# A minibinder against the glycine-rich face of a DUF3617 protein

An arginine flanked by glycines is the landmark of this site on a DUF3617 family protein from Leptolyngbya sp. 'hensonii'. The binder was a 65-residue helical miniprotein.

Target sequence: MNGVRKFATTIALAGLVTLAVEPCVTSAHEIAPAQQTVEVEGLTIDLLRCERSNQATKCYLRITDAKQGDYCQLMAKSARAFDFAGNEYIAKETQIGSQTGRGPGISLVRGIPVSASVTFRDMQSAKDLAGLEIIAGGRGCAGRVFQFRDVAITVPKR

Starting binder: MAKLSDKEFKEIFRKLDELVDKFVKGKSSNKKLRKELKEMSPEDAEDFLNYFKAAYGVTKEEILQ

Predicted structure:
């Protein structure tokens, strides 16, 4: 009934149907396209981008729990980045929803994506990350490890 | 035994995380960790243990022995 599975309405056979309606990978509101997506046991993290601004590098994420929607926590100490020279960087803070800090957490609603981010400091002139690793915490998310590889760091456009 | 609320989980997690960090650095024994984990529901304890294995590389056996 809720054929809102984005494409439940593939009814319009008529060629040029207002296809604009179906750039629907993004039919949910302001969904930015993900650079990479990792799913572990029903929890999905989309890596949207990493941006360098001033002396900080911030990686933007989107988290969706398809299974149960329980308390999910992002610990800064468990968000790590590696450059191609082998240096390890640990996030100084994380954000999930409206909560920010060293280990913020919120209760996810099943199937509803939530914005999140991890922020690194002192990531000198590294242009790219060889890896970004996030280990989720919280009752419903604990122990899941998300690894992203070859992550570009960009400077935000105006 | 009831499951921890979100707020309780966050507070106890912060406490346990500090204890695990000291344990893996050789600065403390596992005694306090073991006590705390045994005083909660098995489901909550398993969630903490899964996280600590992923984050610190410590096994349940190392923590609970």
């Amino acid at each position: 009934m809720n054929g809102v599975r984005k494409f439940a309405t593939t009814i319009a056979l008529a060629g040029l149907v207002t296809l604009a309606v179906e750039p629907c990978v993004t039919s949910a509101h302001e969904i930015a396209p993900a650079q990479q997506t990792v799913e572990v046991e029903g929890l999905t993290i989309d890596l949207l981008r990493c941006e360098r601004s001033n002396q900080a590098t911030k990686c933007y994420l989107r988290i969706t729990d398809a299974k149960q929607g329980d308390y999910c926590q992002l610990m800064a100490k468990s968000a790590r980045a590696f450059d191609f020279a082998g240096n390890e960087y640990i996030a100084k803070e994380t954000q999930i929803g409206s909560q920010t800090g060293r280990g913020p957490g919120i209760s996810l609603v099943r199937g509803i994506p939530v914005s999140a981010s991890v922020t690194f400091r002192d990531m000198q002139s590294a242009k790219d990350l060889a890896g970004l690793e996030i280990i989720a915490g919280g009752r419903g998310c604990a122990g899941r490890v998300f690894q992203f590889r070859d992550v570009a760091i960009t400077v935000p456009k105006r | 035994m009831a499951k921890l609320s979100d707020k309780e989980f966050k507070e106890i997690f912060r406490k346990l995380d500090e204890l695990v960090d000291k344990f893996v650095k050789g600065k403390s024994s596992n005694k306090k960790l073991r006590k705390e984990l045994k005083e909660m529901s098995p489901e909550d304890a398993e969630d903490f243990l899964n996280y600590f294995k992923a984050a610190y590389g410590v096994t349940k056996e190392e923590i609970l022995q």

Every structure and outcome here is a computational prediction, and none was measured at the bench. Each variant was built on, and compared with, the best design so far, called the template.

## Helices 1 and 3

The first variant put aspartate in place of Glu18, in helix 1 of a starting binder that could not be docked with confidence. The substitution seemed to help predicted binding, and this became the template. Asp18 made no steady contact with the target, so its contacts left the gain unexplained.

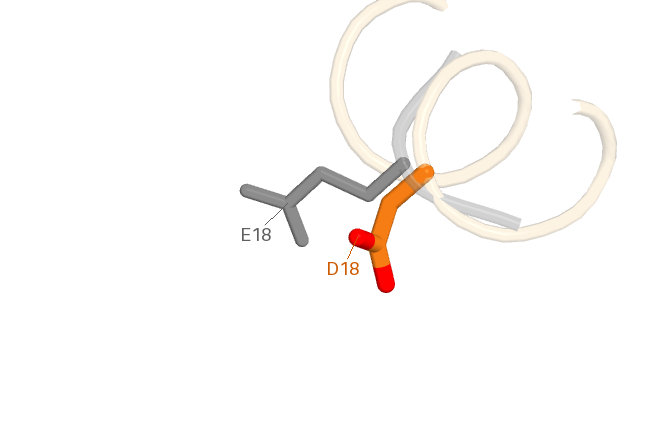
Aspartate in place of Glu18, old side chain gray and new orange, with no target residue (otherwise blue) near enough to draw. Each close-up shows one of several predicted models, with close polar atoms joined by dashes; the text counts only contacts that most of the models share.

Next came tryptophan in place of Phe9, phenylalanine in place of Tyr51 and leucine in place of Ala55. Phe9 had rested on the target's Tyr71, Gly138 and Arg139. In helix 3, Tyr51 had lain against the target's Met75 and Ile135 to Gly137 and hydrogen-bonded to Ser78, while Ala55 grazed Ser78 and Ile135. The modelled interaction was greatly weakened. No reliable pose remained; added bulk or the missing hydroxyl could have been responsible.

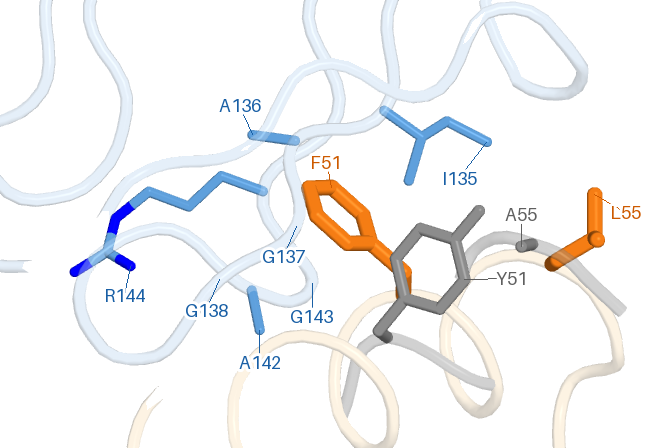
Phe51 and Leu55, laid onto the earlier pose, near the target's Ile135 to Gly138.

Glycine in place of Lys10 removed a helix 1 side chain that had brushed the target's Tyr71, Gln73, Gly103 and Pro104. Predicted affinity improved greatly, and the substitution was kept. The Gly10 backbone hydrogen-bonded to Gln73, and the binder's Phe13 gained packing on the target's Gln73, Gly137 and Gly138. Losing the side chain probably let the helix settle closer.

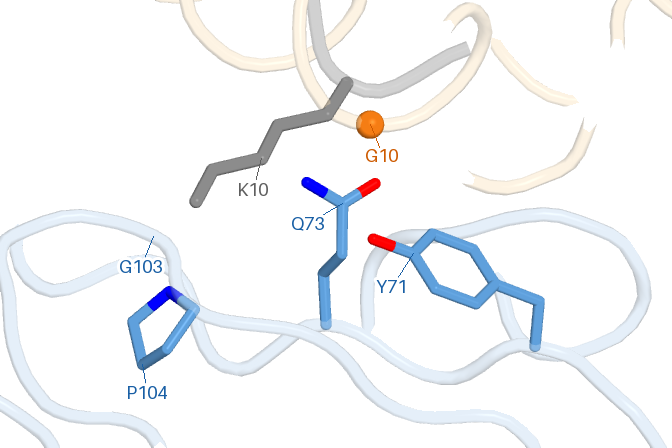
Glycine in place of Lys10, with the target's Tyr71, Gln73, Gly103 and Pro104.

Tyrosine in place of Ala54 enlarged a helix 3 residue that sat on the target's Gly143. This variant lost to the template on predicted affinity. The ring reached the target's Val145 too, but may have been too large to lie comfortably there.

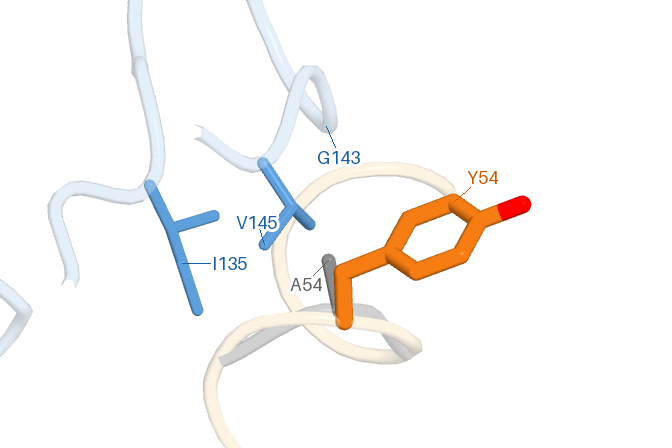
Tyrosine in place of Ala54, with the target's Ile135, Gly143 and Val145.

Leucine in place of Phe9 changed only the residue lying on the target's Tyr71, Gly138 and Arg139. The variant was predicted to be a far worse binder. It had no dependable pose, suggesting that a branched side chain could not replace a flat ring against this exposed backbone.

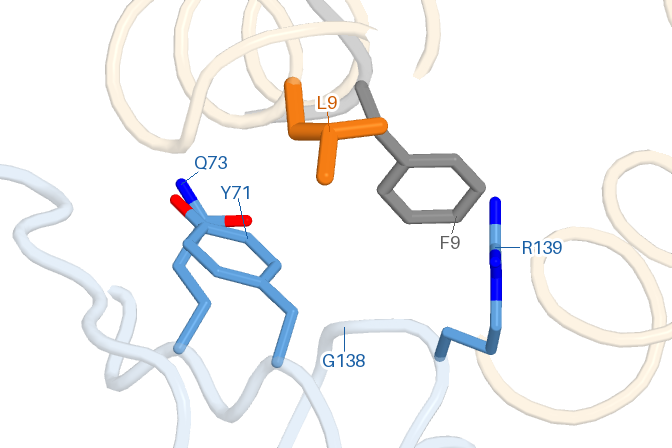
Leucine in place of Phe9, with the target's Tyr71, Gln73, Gly138 and Arg139.

## The rim around the target's Lys77 and Arg139

Glutamate went in place of Tyr56, which had only skimmed the target's Lys77. In the model, this looked like a worse binder. Glu56 found no steady partner, and Lys77 traded its salt bridge with the binder's Asp21 for one with Asp17. A nearby opposite charge was apparently not enough.

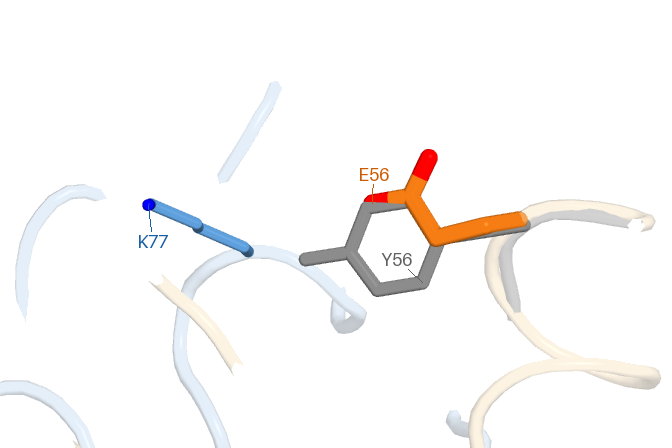
Glutamate in place of Tyr56, with the target's Lys77.

Proline in place of Ser5 altered a loop residue in slight contact with the target's Arg139. It seemed not to matter for predicted binding, and the template stood. Proline touched Arg139 just as lightly, as befits a peripheral position.

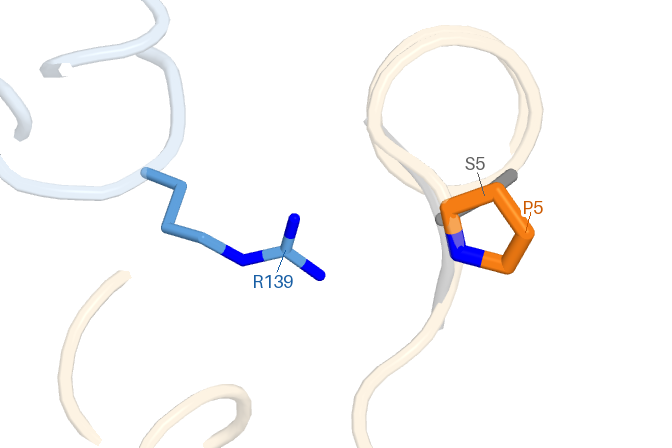
Proline in place of Ser5, with the target's Arg139.

The following variant combined isoleucine in place of Arg14, glutamate in place of Asp17 and arginine in place of Asn50. Arg14 had packed against the target's Gly103 and hydrogen-bonded to its backbone, Asp17 had lain on Met75, and Asn50 had grazed Ala142 and Gly143. The computed interaction was strengthened, and all three were carried forward. Ile14 stayed on Gly103, Glu17 lay against Lys77, and Arg50 formed a salt bridge with the target's Glu41, despite approaching Arg144. The binder's Asp18 also paired with the target's Arg102. Better charge matching was plausible, though no single substitution could be credited.

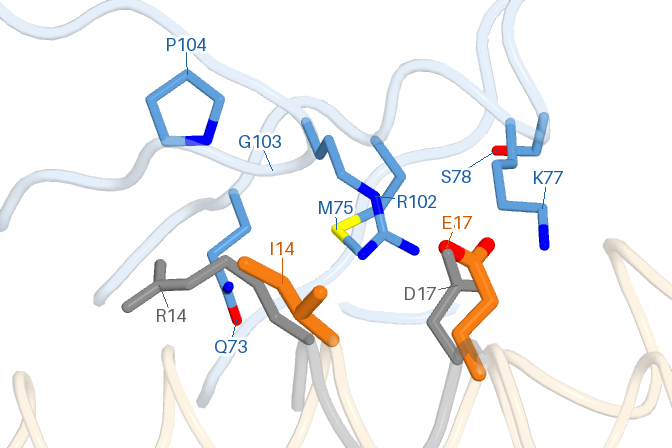
Ile14 and Glu17 of the binder, with the target's Met75, Lys77, Arg102 and Gly103.

Glutamate in place of Leu4 was then tried with tryptophan in place of both Asp21 and Tyr56. Leu4 had made a backbone hydrogen bond to the target's Arg139, Asp21 had formed a salt bridge with Lys77, and Tyr56 had grazed that lysine. Predicted affinity fell below the template's. Glu4 made no lasting contact, and both tryptophans leaned on Lys77, perhaps a poor exchange for two polar interactions.

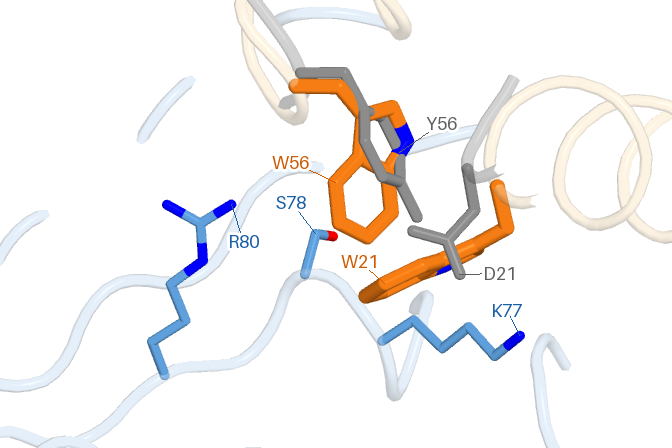
Trp21 and Trp56 of the binder, with the target's Lys77, Ser78 and Arg80.

## Helix 3 and the target's glycine-rich loop

Valine in place of Ala55 enlarged a residue resting on the target's Ile135. Against the template, it lost on computed affinity. Valine touched the target's Ser78 as well, but the salt bridges from binder Asp21 to Lys77 and binder Arg50 to Glu41 disappeared. The extra bulk may have nudged the binder out of position.

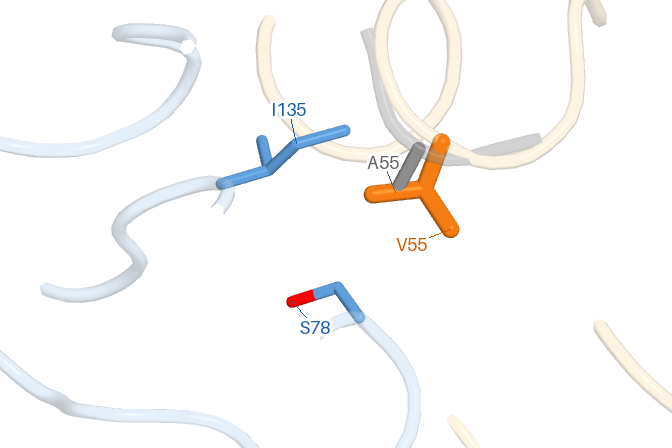
Valine in place of Ala55, with the target's Ser78 and Ile135.

Another variant had arginine in place of Lys3, tyrosine in place of Phe9 and valine in place of Ala54. Lys3 had brushed the target's Arg139, Phe9 had covered Gly138 and Arg139, and Ala54 had sat on Gly143. It was expected to be a worse binder. Tyr9 added packing on the target's Tyr71 and a hydrogen bond to the Arg139 backbone, and Val54 reached Ile135 and Val145. However, Arg3 lay near the like-charged Arg139, and the binder's Asp47 lost its hydrogen bond to the target's Gly140 backbone. Those costs may have outweighed the gains.

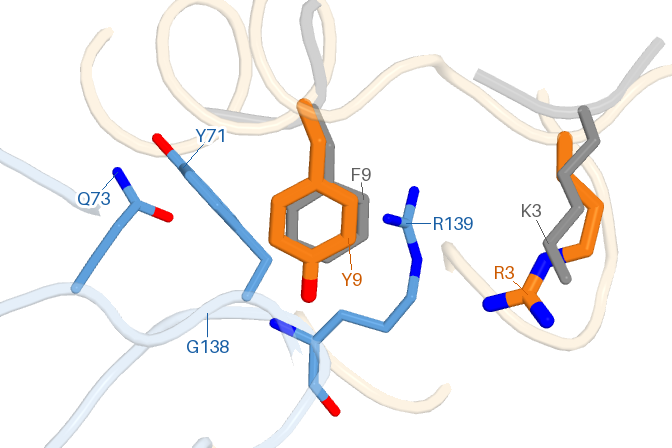
Tyr9 and Arg3 of the binder, with the target's Tyr71, Gln73, Gly138 and Arg139.

Arginine in place of Lys3 returned alongside lysine in place of Asp44 and threonine in place of Arg50. Lys3 had grazed the target's Arg139, while Asp44 and Arg50 had formed salt bridges with Arg139 and Glu41, respectively. This looked like a far worse binder in the prediction. Arg3 had no stable contact, Lys44 set a positive charge beside Arg139, and Thr50 merely skimmed the target's Ala142 and Gly143. Losing both bridges, along with Asp47's hydrogen bond, was the likeliest cause.

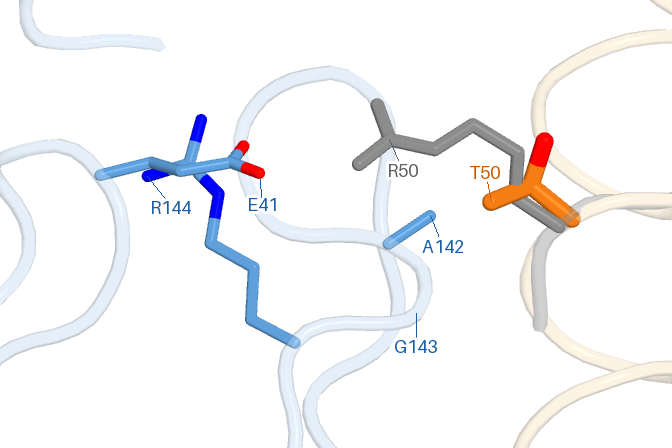
Threonine in place of Arg50, with the target's Glu41, Ala142, Gly143 and Arg144.

## The close-packed faces of the helices

Tyrosine in place of Phe13 added a hydroxyl to a ring nested among the target's Gln73, Met75, Gly137, Gly138 and Ala142. It seemed to hurt predicted binding. Tyr13 hydrogen-bonded to the Gly138 backbone but left Ala142, and the binder's Arg50 lost the target's Glu41. Accommodating the hydroxyl may have shifted the fit.

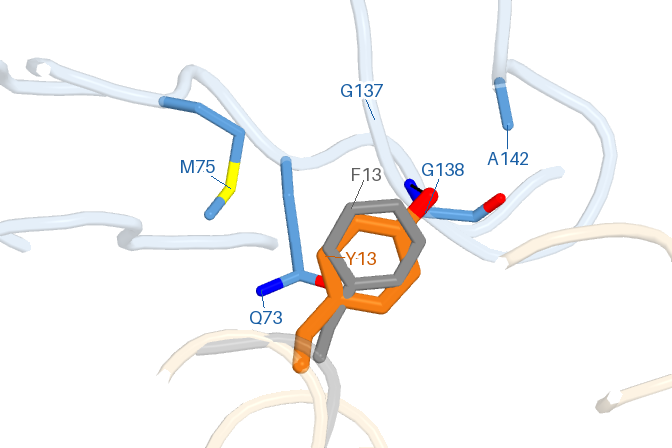
Tyrosine in place of Phe13, with the target's Gln73, Met75, Gly137, Gly138 and Ala142.

Tryptophan in place of Phe13 put a larger ring among those same neighbors. The modelled interaction was greatly weakened. Trp13 kept all of phenylalanine's partners, but the binder's Asp47 lost its hydrogen bond to the target's Gly140. Both results suggested a pocket sized for phenylalanine.

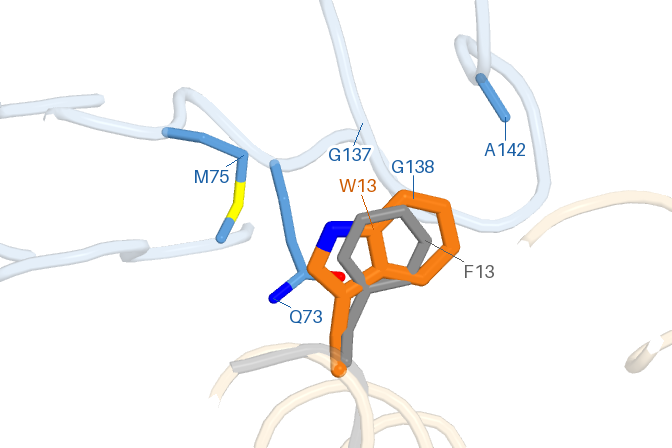
Tryptophan in place of Phe13, with the target's Gln73, Met75, Gly137, Gly138 and Ala142.

Phenylalanine went in place of Gly10, whose backbone had hydrogen-bonded to the target's Gln73. Predicted affinity was diminished. The ring lay on the target's Gly103, the hydrogen bond vanished, and the binder's Phe13 left the target's Ala142. Like the original lysine, it probably held the helix away.

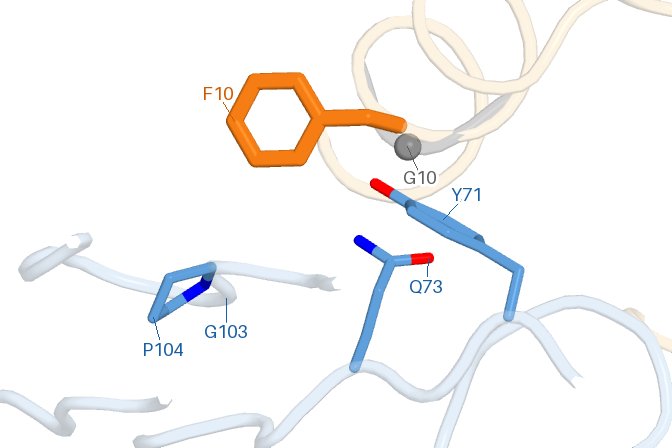
Phenylalanine in place of Gly10, with the target's Tyr71, Gln73, Gly103 and Pro104.

Valine in place of Ala54, the residue on the target's Gly143, was also tried alone. It roughly tied with the template on predicted affinity and was not adopted. Valine added contact with the target's Val145, so there seemed to be room for modest growth, though not for tyrosine.

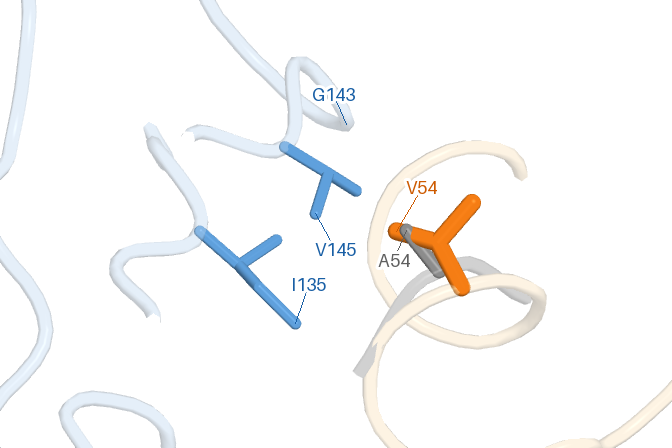
Valine in place of Ala54, with the target's Ile135, Gly143 and Val145.

## What this surface wants

The best design carried Gly10, Ile14, Glu17, Asp18 and Arg50. It had a confidently modelled interface and was predicted to bind far better than the start.

Final binder: MAKLSDKEFGEIFIKLEDLVDKFVKGKSSNKKLRKELKEMSPEDAEDFLRYFKAAYGVTKEEILQ

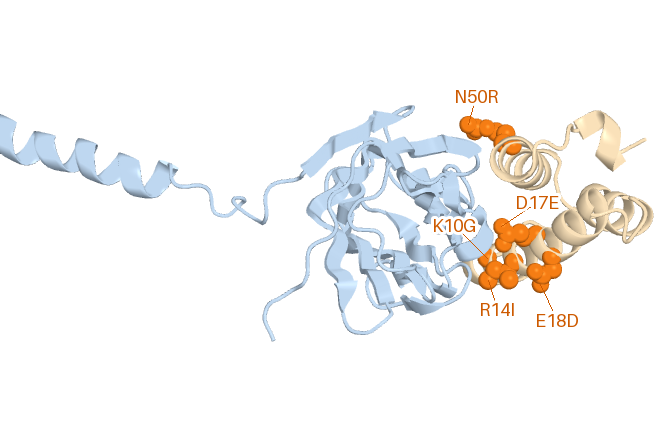
The final complex, target pale blue and binder pale orange, with side chains that differ from the start as orange spheres.

The predictions favored a close fit over the target's glycines: phenylalanine at binder positions 9 and 13, glycine at 10, alanine at 55, and alanine or valine at 54. Tyr51 packed along the target's Ile135 to Gly137 and hydrogen-bonded to Ser78, although it was never varied alone.

Around that core, they favored complementary charges. The binder's Asp6 and Asp44 paired with the target's Arg139, Asp18 with Lys77 and Arg102, Asp21 with Lys77, and Arg50 with Glu41, while Asp47 held the Gly140 backbone. The models argued against extra bulk at binder positions 10, 13 and 55, a large ring at 54, leucine at 9, glutamate at 56 and, less certainly, positive charge beside the target's Arg139.